Target, the RanBD1 domain of mouse Ran-specific GTPase-activating protein: QFEPIVSLPEQEIKTLEEDEEELFKMRAKLFRFASENDLPEWKERGTGDVKLLKHKEKGTIRLLMRRDKTLKICANHYITPMMELKPNAGSDRAWVWNTHADFADECPKPELLAIRFLNAENAQKFKTKFEECRKEIEE

Starting binder, a nanobody: EVQLVESGGGLVQPGRSLTLSCAASGFTFEIYEMGWYRQAPGKQRELVAAIHYGSPKYADSVKGRFTISRDNAKNSIYLQMNSLRPEDTALYYCAATKGLGSKPDYWGQGTQVTVSS

The predicted pose of the binder on its target:
Amino acid sequence: QFEPIVSLPEQEIKTLEEDEEELFKMRAKLFRFASENDLPEWKERGTGDVKLLKHKEKGTIRLLMRRDKTLKICANHYITPMMELKPNAGSDRAWVWNTHADFADECPKPELLAIRFLNAENAQKFKTKFEECRKEIEE
Amino acid sequence: EVQLVESGGGLVQPGRSLTLSCAASGFTFEIYEMGWYRQAPGKQRELVAAIHYGSPKYADSVKGRFTISRDNAKNSIYLQMNSLRPEDTALYYCAATKGLGSKPDYWGQGTQVTVSS
Repeated sequence: QFEPIVSLPEQEIKTLEEDEEELFKMRAKLFRFASENDLPEWKERGTGDVKLLKHKEKGTIRLLMRRDKTLKICANHYITPMMELKPNAGSDRAWVWNTHADFADECPKPELLAIRFLNAENAQKFKTKFEECRKEIEE
Repeated sequence: EVQLVESGGGLVQPGRSLTLSCAASGFTFEIYEMGWYRQAPGKQRELVAAIHYGSPKYADSVKGRFTISRDNAKNSIYLQMNSLRPEDTALYYCAATKGLGSKPDYWGQGTQVTVSS
């Protein structure tokens, strides 16, 4: 079963998201745990709005995030029952989670991602909605 | 009190293998990024491997030869070092880093690895 493709004409009013209901939107900064530049490190992947989108017909829910200026996708993956938002030691405004296939790039890749919000209240709002989505998919 | 205690170092011949262990206590182990650093004489301490939430990453110099692993039930990490080379000779440190941090918050005392004929 293939996943939806985000269209190149995203800069127009119509988007591929027209078949999806926006369940959540909030400003955040995204990081991934990487080693492409010789050493293990957390790298910032983008700043922008993170969205949780439910497909109106299929009922699938995905996490989508675009960078502010370029609008390039920096996170794009389905919410699955196995996903868990895990603590970020020393901070109450960020969450960490694994994904098996993120489609931000051409080839889907497993990633360990972290997302950081303005404050703890916003982080908690995200976690609450994320968990609601996860439970909905599980059922 | 946070403690990180390394063990398993020693003198080995080139091409051989060695396993390092690090036992941790005094903090919520499973939510910290854990890593192995090394420092050769006259050089700066360098990160060689890190693992967080089941995702291991490696420095290019050890990729394919070293494997980091983690056992949360034992509050321990390990470093399996294969195909050892003289340039791997160093004092190896276990370290713990808060999430998204670039510098470790806690360090072990180190265990010496010497690779020599």

The site combined a strand surface, bearing target Phe31, Phe33, Trp42, Val96 and Leu112, with two target loops, Ser35 to Pro40 and Lys86 to Gly90. Binder His52 and Tyr53 in CDR2 and Leu100 in CDR3 rested on the hydrophobic strand residues. CDR1 and CDR3 met target Ala89, while the framework reached target Asp38 and Pro40.

Residues are numbered sequentially along each chain, without an antibody numbering scheme. All structures and outcomes here were computed rather than measured, by predicting each complex and assessing its interface.

## Design 1: CDR2 and CDR3

Binder His52 was changed to Trp, Ser55 to Val, Lys98 to Trp and Leu100 to Gln. The calculation strongly disfavored the combination and could not place the binder reliably. His52 and Leu100 had both lain against target Trp42, so enlarging one and making the other polar may have disrupted that patch, although no mutation could be blamed individually.

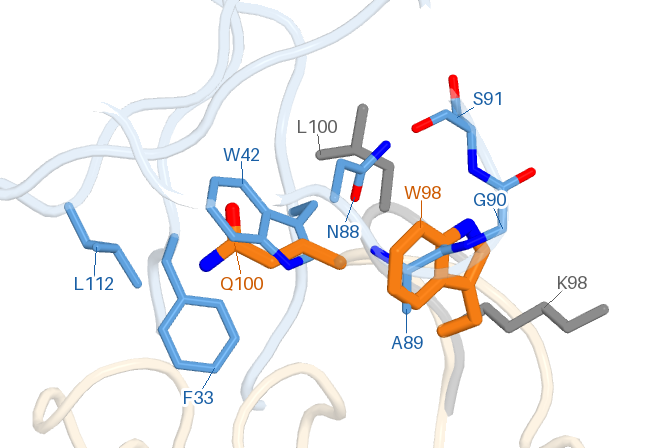
Leu100 to Gln and Lys98 to Trp, overlaid on the parent pose, with old side chains gray, new ones orange and target residues, including Trp42 and Ala89, blue. These views use one predicted model apiece and draw its polar contacts as dashes; only those that persist from model to model count as bonds in the text.

## Design 2: All three CDRs

Again from the starting binder, Glu33 went to Asp, Lys57 to Met, Tyr58 to Met and Gly99 to Tyr. This design was heavily disfavored, with no dependable binding arrangement. Glu33 had hydrogen-bonded to target Trp42, and Gly99 to the backbone of target Ala89. Shortening the acid or restricting the flexible glycine position could have disturbed those bonds.

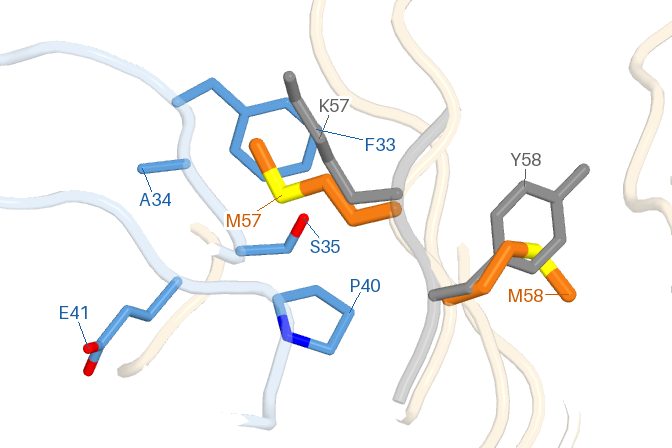
Lys57 to Met and Tyr58 to Met, overlaid on the parent pose near target Phe33, Ser35 and Pro40.

## Design 3: Positions 33 and 56

With binder Glu33 changed to Val and Pro56 to Ala, the modelled interface improved, and this became the parent sequence. Val33 kept the contact with target Phe33 but gave up the hydrogen bond to Trp42, and binder Leu100 lost touch with target Ala114. Position 56 made no consistent contact either way. A nonpolar residue may suit the aromatic patch better than an acid, though removing proline could also have relaxed CDR2.

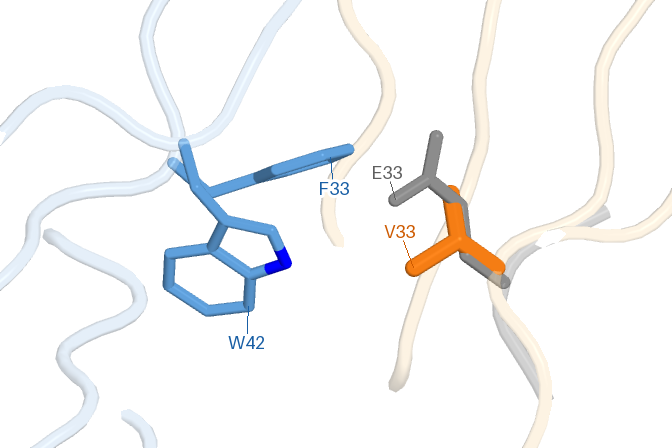
Glu33 to Val beside target Phe33 and Trp42.

## Design 4: CDR1 and CDR2

Mutating binder Tyr32 to Phe, His52 to Tyr, Ala56 to Tyr and Lys57 to Gly was favored by the calculation, and all four were carried forward. Tyr52 retained histidine's contacts with target Phe33, Trp42 and Leu112, reached Val96 and hydrogen-bonded to Asn88. Binder Phe32 stayed against target Ala89, while Tyr56 and Gly57 only skimmed the target's Ser35 loop, where Lys57 had pressed closely.

Hydrogen bonds also appeared from binder Ile31, Lys63 and Gly99 to target Ala89, Glu36 and Asn88, respectively. Both the longer reach of Tyr52 and the room freed at 57 were plausible contributors.

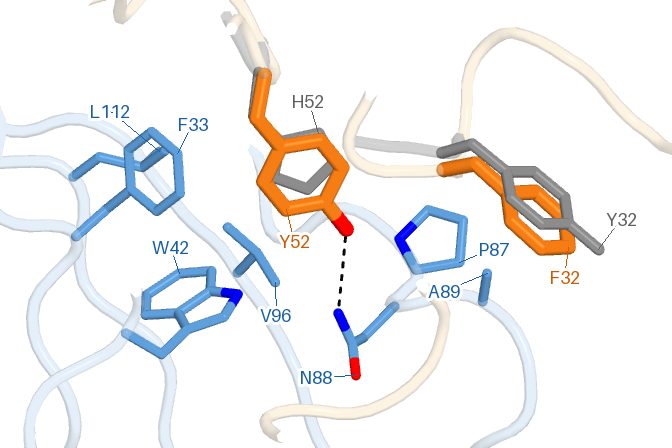
His52 to Tyr and Tyr32 to Phe, with target Trp42, Asn88, Ala89 and Val96.

## Design 5: CDR2 and position 102

Binder Tyr52 went to His, Tyr56 to Pro, Gly57 to Ala and Ser102 to Asn. The modelled interface deteriorated, so the parent sequence stood. His52 hydrogen-bonded to target Trp42 but no longer reached Val96 or Asn88. Ala57 met target Phe33 and Pro40, and Asn102 engaged target Glu41 and Trp42. Binder Ser55 gained a hydrogen bond, while Ile31, Tyr53 and Lys63 lost bonds, suggesting that the new contacts came at a cost to the wider fit.

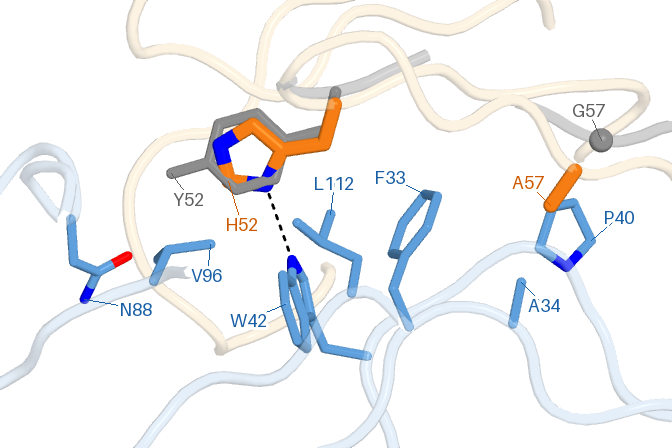
Tyr52 to His and Gly57 to Ala, with target Phe33, Pro40, Trp42 and Asn88.

## Design 6: Positions 53, 58, 98 and 102

Changing binder Tyr53 to Thr, Tyr58 to Arg, Lys98 to Trp and Ser102 to Arg was strongly disfavored, and the binder's placement became uncertain. Tyr53 had lain against target Lys86, Val96 and Leu112 while bonding to the Pro87 backbone. Threonine probably could not span that surface, but the other mutations may have shared the cost.

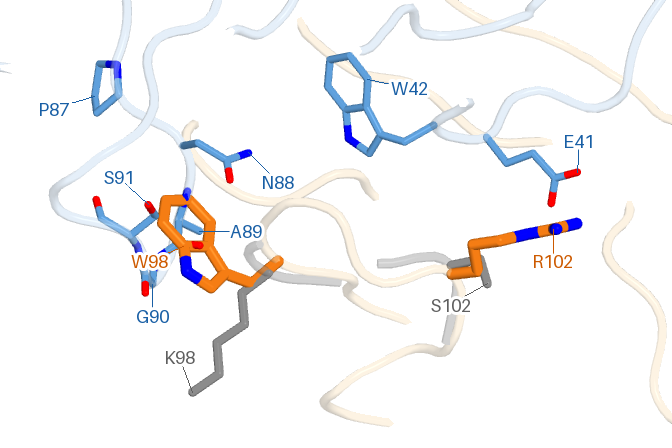
Lys98 to Trp and Ser102 to Arg, overlaid on the parent pose near target Glu41, Trp42 and Ala89.

## Design 7: Position 102

On its own, binder Ser102 to Asn improved the modelled interface and entered the parent sequence. Serine had only grazed target Glu41, whereas asparagine settled against Glu41 and Trp42 and hydrogen-bonded to the Trp42 backbone. The longer amide side chain apparently bridged a gap between CDR3 and the strand. In design 5, the accompanying mutations had masked this benefit.

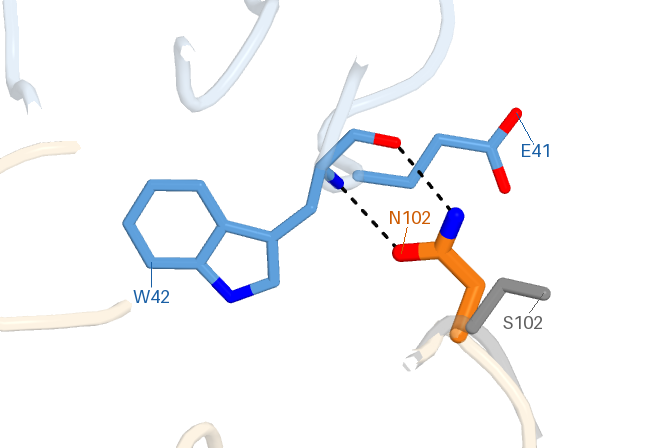
Ser102 to Asn beside target Glu41 and Trp42.

## Design 8: Position 58

Binder Tyr58 to Thr left the modelled interface essentially unchanged and was not kept. Both side chains merely brushed target Asp38 and Pro40, so the ring seemed to contribute little at this edge of CDR2.

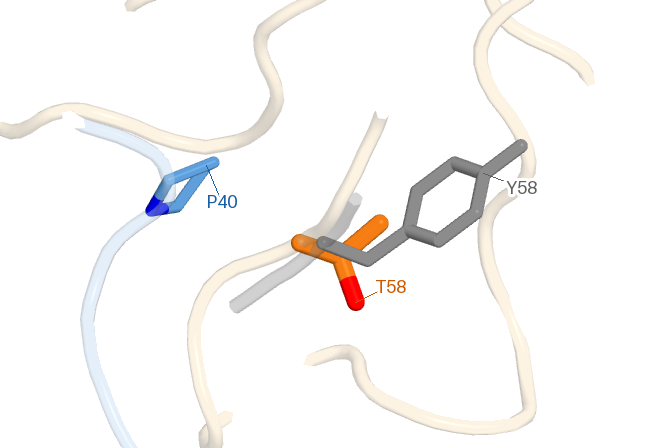
Tyr58 to Thr near target Pro40.

## Design 9: Valine at 57

Binder Gly57 to Val was disfavored by the calculation. Where glycine had lightly touched target Ser35 and Pro40, valine pressed against Phe33 and Ala34. Although other contacts formed, binder Leu47 and Ala50 came away from target Pro40, and binder Lys63 lost its bond to the target Glu36 backbone. The branched side chain probably altered how this target loop sat against the nanobody.

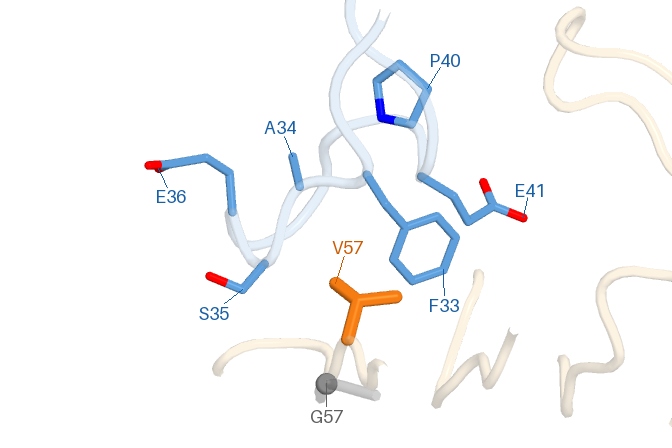
Gly57 to Val among target Phe33, Ala34, Ser35 and Pro40.

## Design 10: Positions 55, 56, 100 and 102

Binder Ser55 went to Glu, Tyr56 to Phe, Leu100 to Glu and Asn102 to Tyr. The calculation disfavored this by a wide margin and gave no trustworthy complex. Leu100 had nestled among target Phe31, Trp42, Asn88, Ala114 and Arg116. Burying a carboxylate there was probably costly despite the nearby arginine, and the hydrogen-bonding amide of binder Asn102 was gone too.

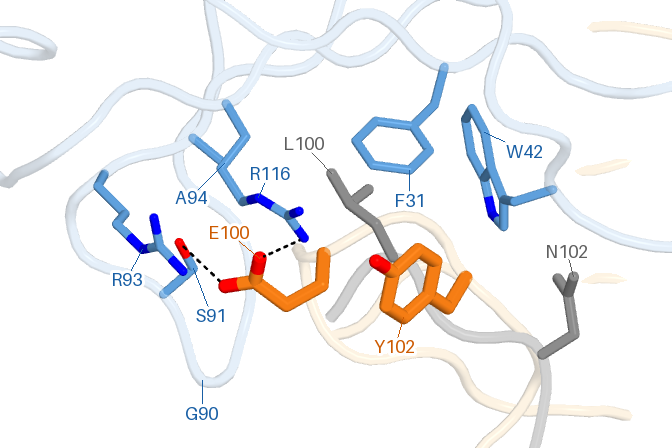
Leu100 to Glu and Asn102 to Tyr, with target Phe31, Trp42 and Arg116.

## Design 11: Arginines in CDR3

When binder Lys98 went to Arg and Asn102 to Arg, the modelled interface deteriorated. Arg98 touched target Ala89 but no longer Gly90. Arg102 formed a salt bridge with target Glu41 but lost both the packing and the backbone bond at Trp42. The charge pair may not have repaid those losses, though the two mutations were not separated.

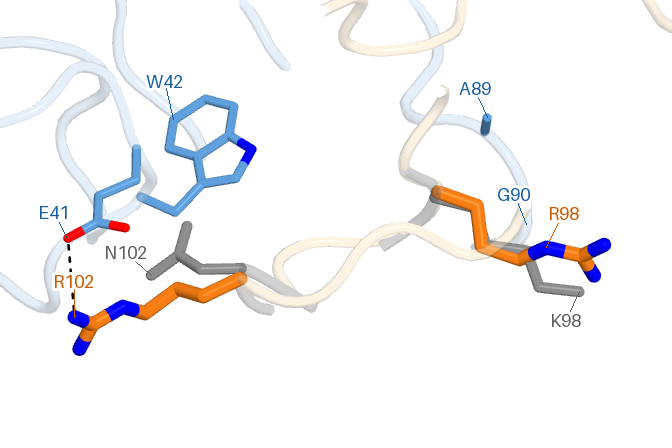
Asn102 to Arg and Lys98 to Arg, with target Glu41, Trp42, Ala89 and Gly90.

## Design 12: Methionine at 57

Binder Gly57 to Met made the modelled interface deteriorate sharply. Methionine spread over target Phe33, Ala34, Ser35 and Pro40, but binder Lys63 lost its bond to target Glu36, and binder Asn102 its packing against target Trp42. Binder Asp60 also came close to the like-charged target Asp38. As with valine, added bulk seemed to gain local contact while unsettling the surroundings.

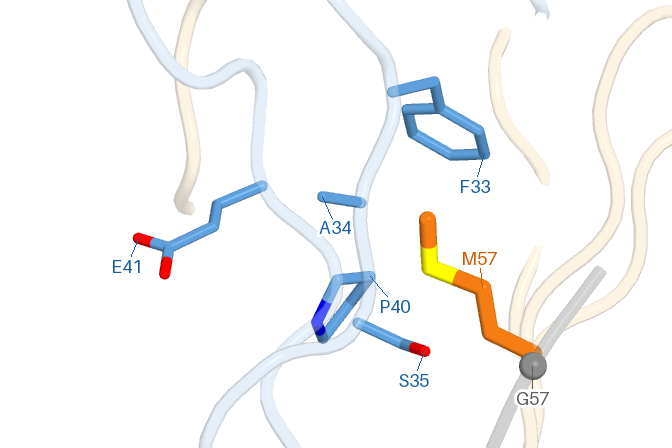
Gly57 to Met among target Phe33, Ala34, Ser35 and Pro40.

## Design 13: Position 32

Reverting binder Phe32 to Tyr made no appreciable difference to the calculation, and Phe stayed. Either CDR1 ring rested on target Ala89, suggesting that removing the hydroxyl had mattered little in design 4.

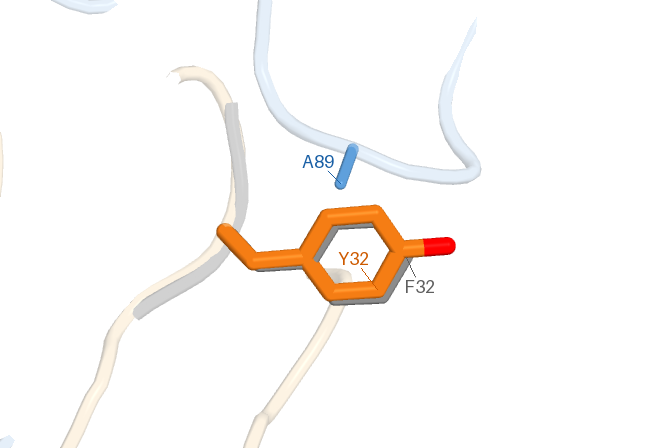
Phe32 to Tyr beside target Ala89.

## Design 14: Position 98

Binder Lys98 to Trp, now tested alone, was disfavored. Tryptophan preserved lysine's contacts with target Ala89 and Gly90 and added a hydrogen bond to the Ala89 backbone, so the contacts did not explain the decline.

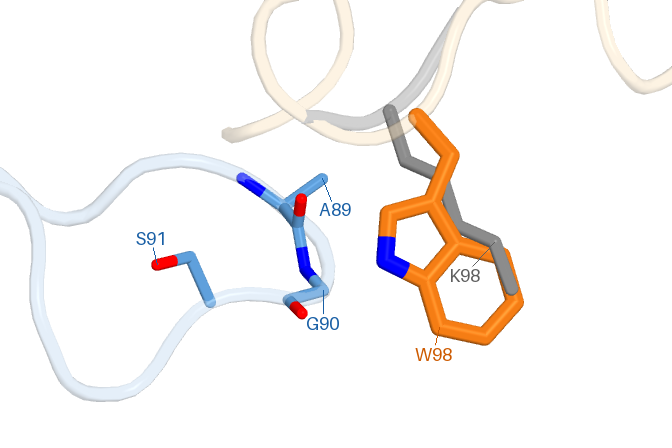
Lys98 to Trp beside target Ala89, Gly90 and Ser91.

## Design 15: Position 55

With binder Ser55 changed to Arg, the modelled interface held roughly steady, and the parent sequence was retained. Arginine kept the contact with target Leu112 and added a hydrogen bond to Ser35. That bond may only have offset the cost of ordering a long, flexible side chain.

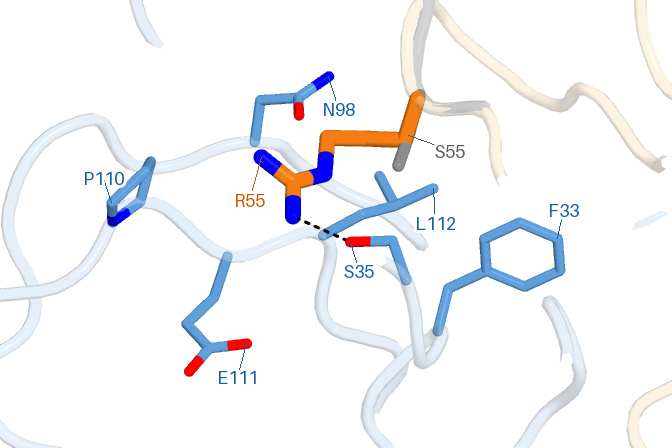
Ser55 to Arg, with target Ser35, Asn98 and Leu112.

## Design 16: Position 99

Binder Gly99 to Asn was about neutral in the calculation and was not adopted. Its backbone hydrogen bonds to target Asn88 and Ala89 survived. Asn99 took over the target Gly90 contact from binder Lys98, and the binder Leu100 backbone gained a bond to target Asn88. Position 99 appeared to work mainly through its backbone, without strictly requiring glycine.

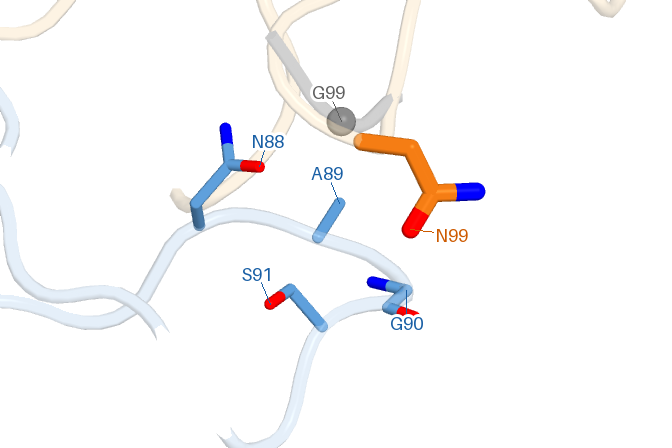
Gly99 to Asn beside target Asn88, Ala89 and Gly90.

## Design 17: Positions 31, 53, 57 and 98

Binder Ile31 went to Met, Tyr53 to Glu, Gly57 to Met and Lys98 to Leu. The set was strongly disfavored, and no reliable docking emerged. Met57 had already been very costly alone, and Glu53 put a charge where a ring had covered target Val96 and Leu112. Any effect of replacing Ile31 and Lys98, both neighbours of target Ala89, could not be separated.

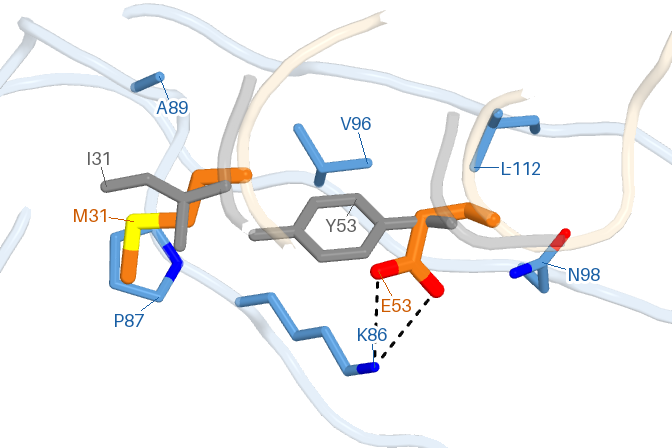
Tyr53 to Glu and Ile31 to Met, with target Lys86, Pro87, Ala89 and Val96.

## The resulting nanobody

Design 7 was the best overall: EVQLVESGGGLVQPGRSLTLSCAASGFTFEIFVMGWYRQAPGKQRELVAAIYYGSYGYADSVKGRFTISRDNAKNSIYLQMNSLRPEDTALYYCAATKGLGNKPDYWGQGTQVTVSS

It carried Tyr32 to Phe, Glu33 to Val, His52 to Tyr, Pro56 to Tyr, Lys57 to Gly and Ser102 to Asn. Its interface was confidently predicted and greatly improved over the starting model.

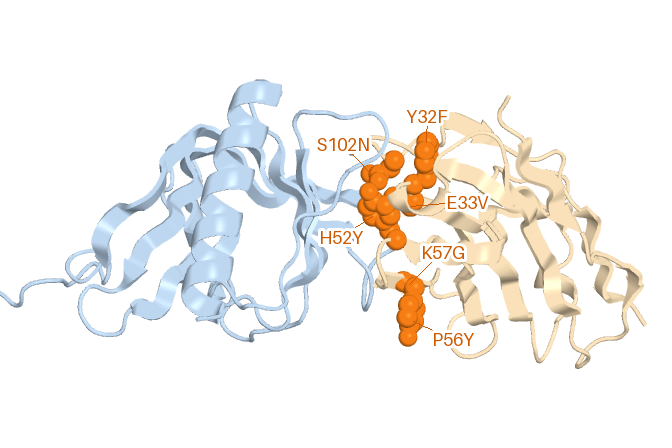
The final complex, with the target pale blue, the binder pale orange and side chains that differ from the start as orange spheres.

The predictions favored a binder that covered the target's hydrophobic strands and hydrogen-bonded around their edges. Binder Tyr52 and Tyr53 did both, while nonpolar Val33 and Leu100 added cover, although none of these positions was tested alone. The binder backbone at 31 and 99 held the target's Ala89 loop. The clearest single gain was Asn102, a neutral amide that reached the target Trp42 backbone.

The calculation also preferred glycine at binder position 57, apparently to leave room for the target's Ser35 loop, and lysine over tryptophan at 98. Binder positions 32, 55, 58 and 99 tolerated the single mutations tried. The predictions argued against bulk at 57 and, less certainly, against replacing Tyr53 or Leu100 with polar or acidic side chains. An added contact was no guarantee of improvement, especially when it displaced the packing and backbone hydrogen bonds already in place.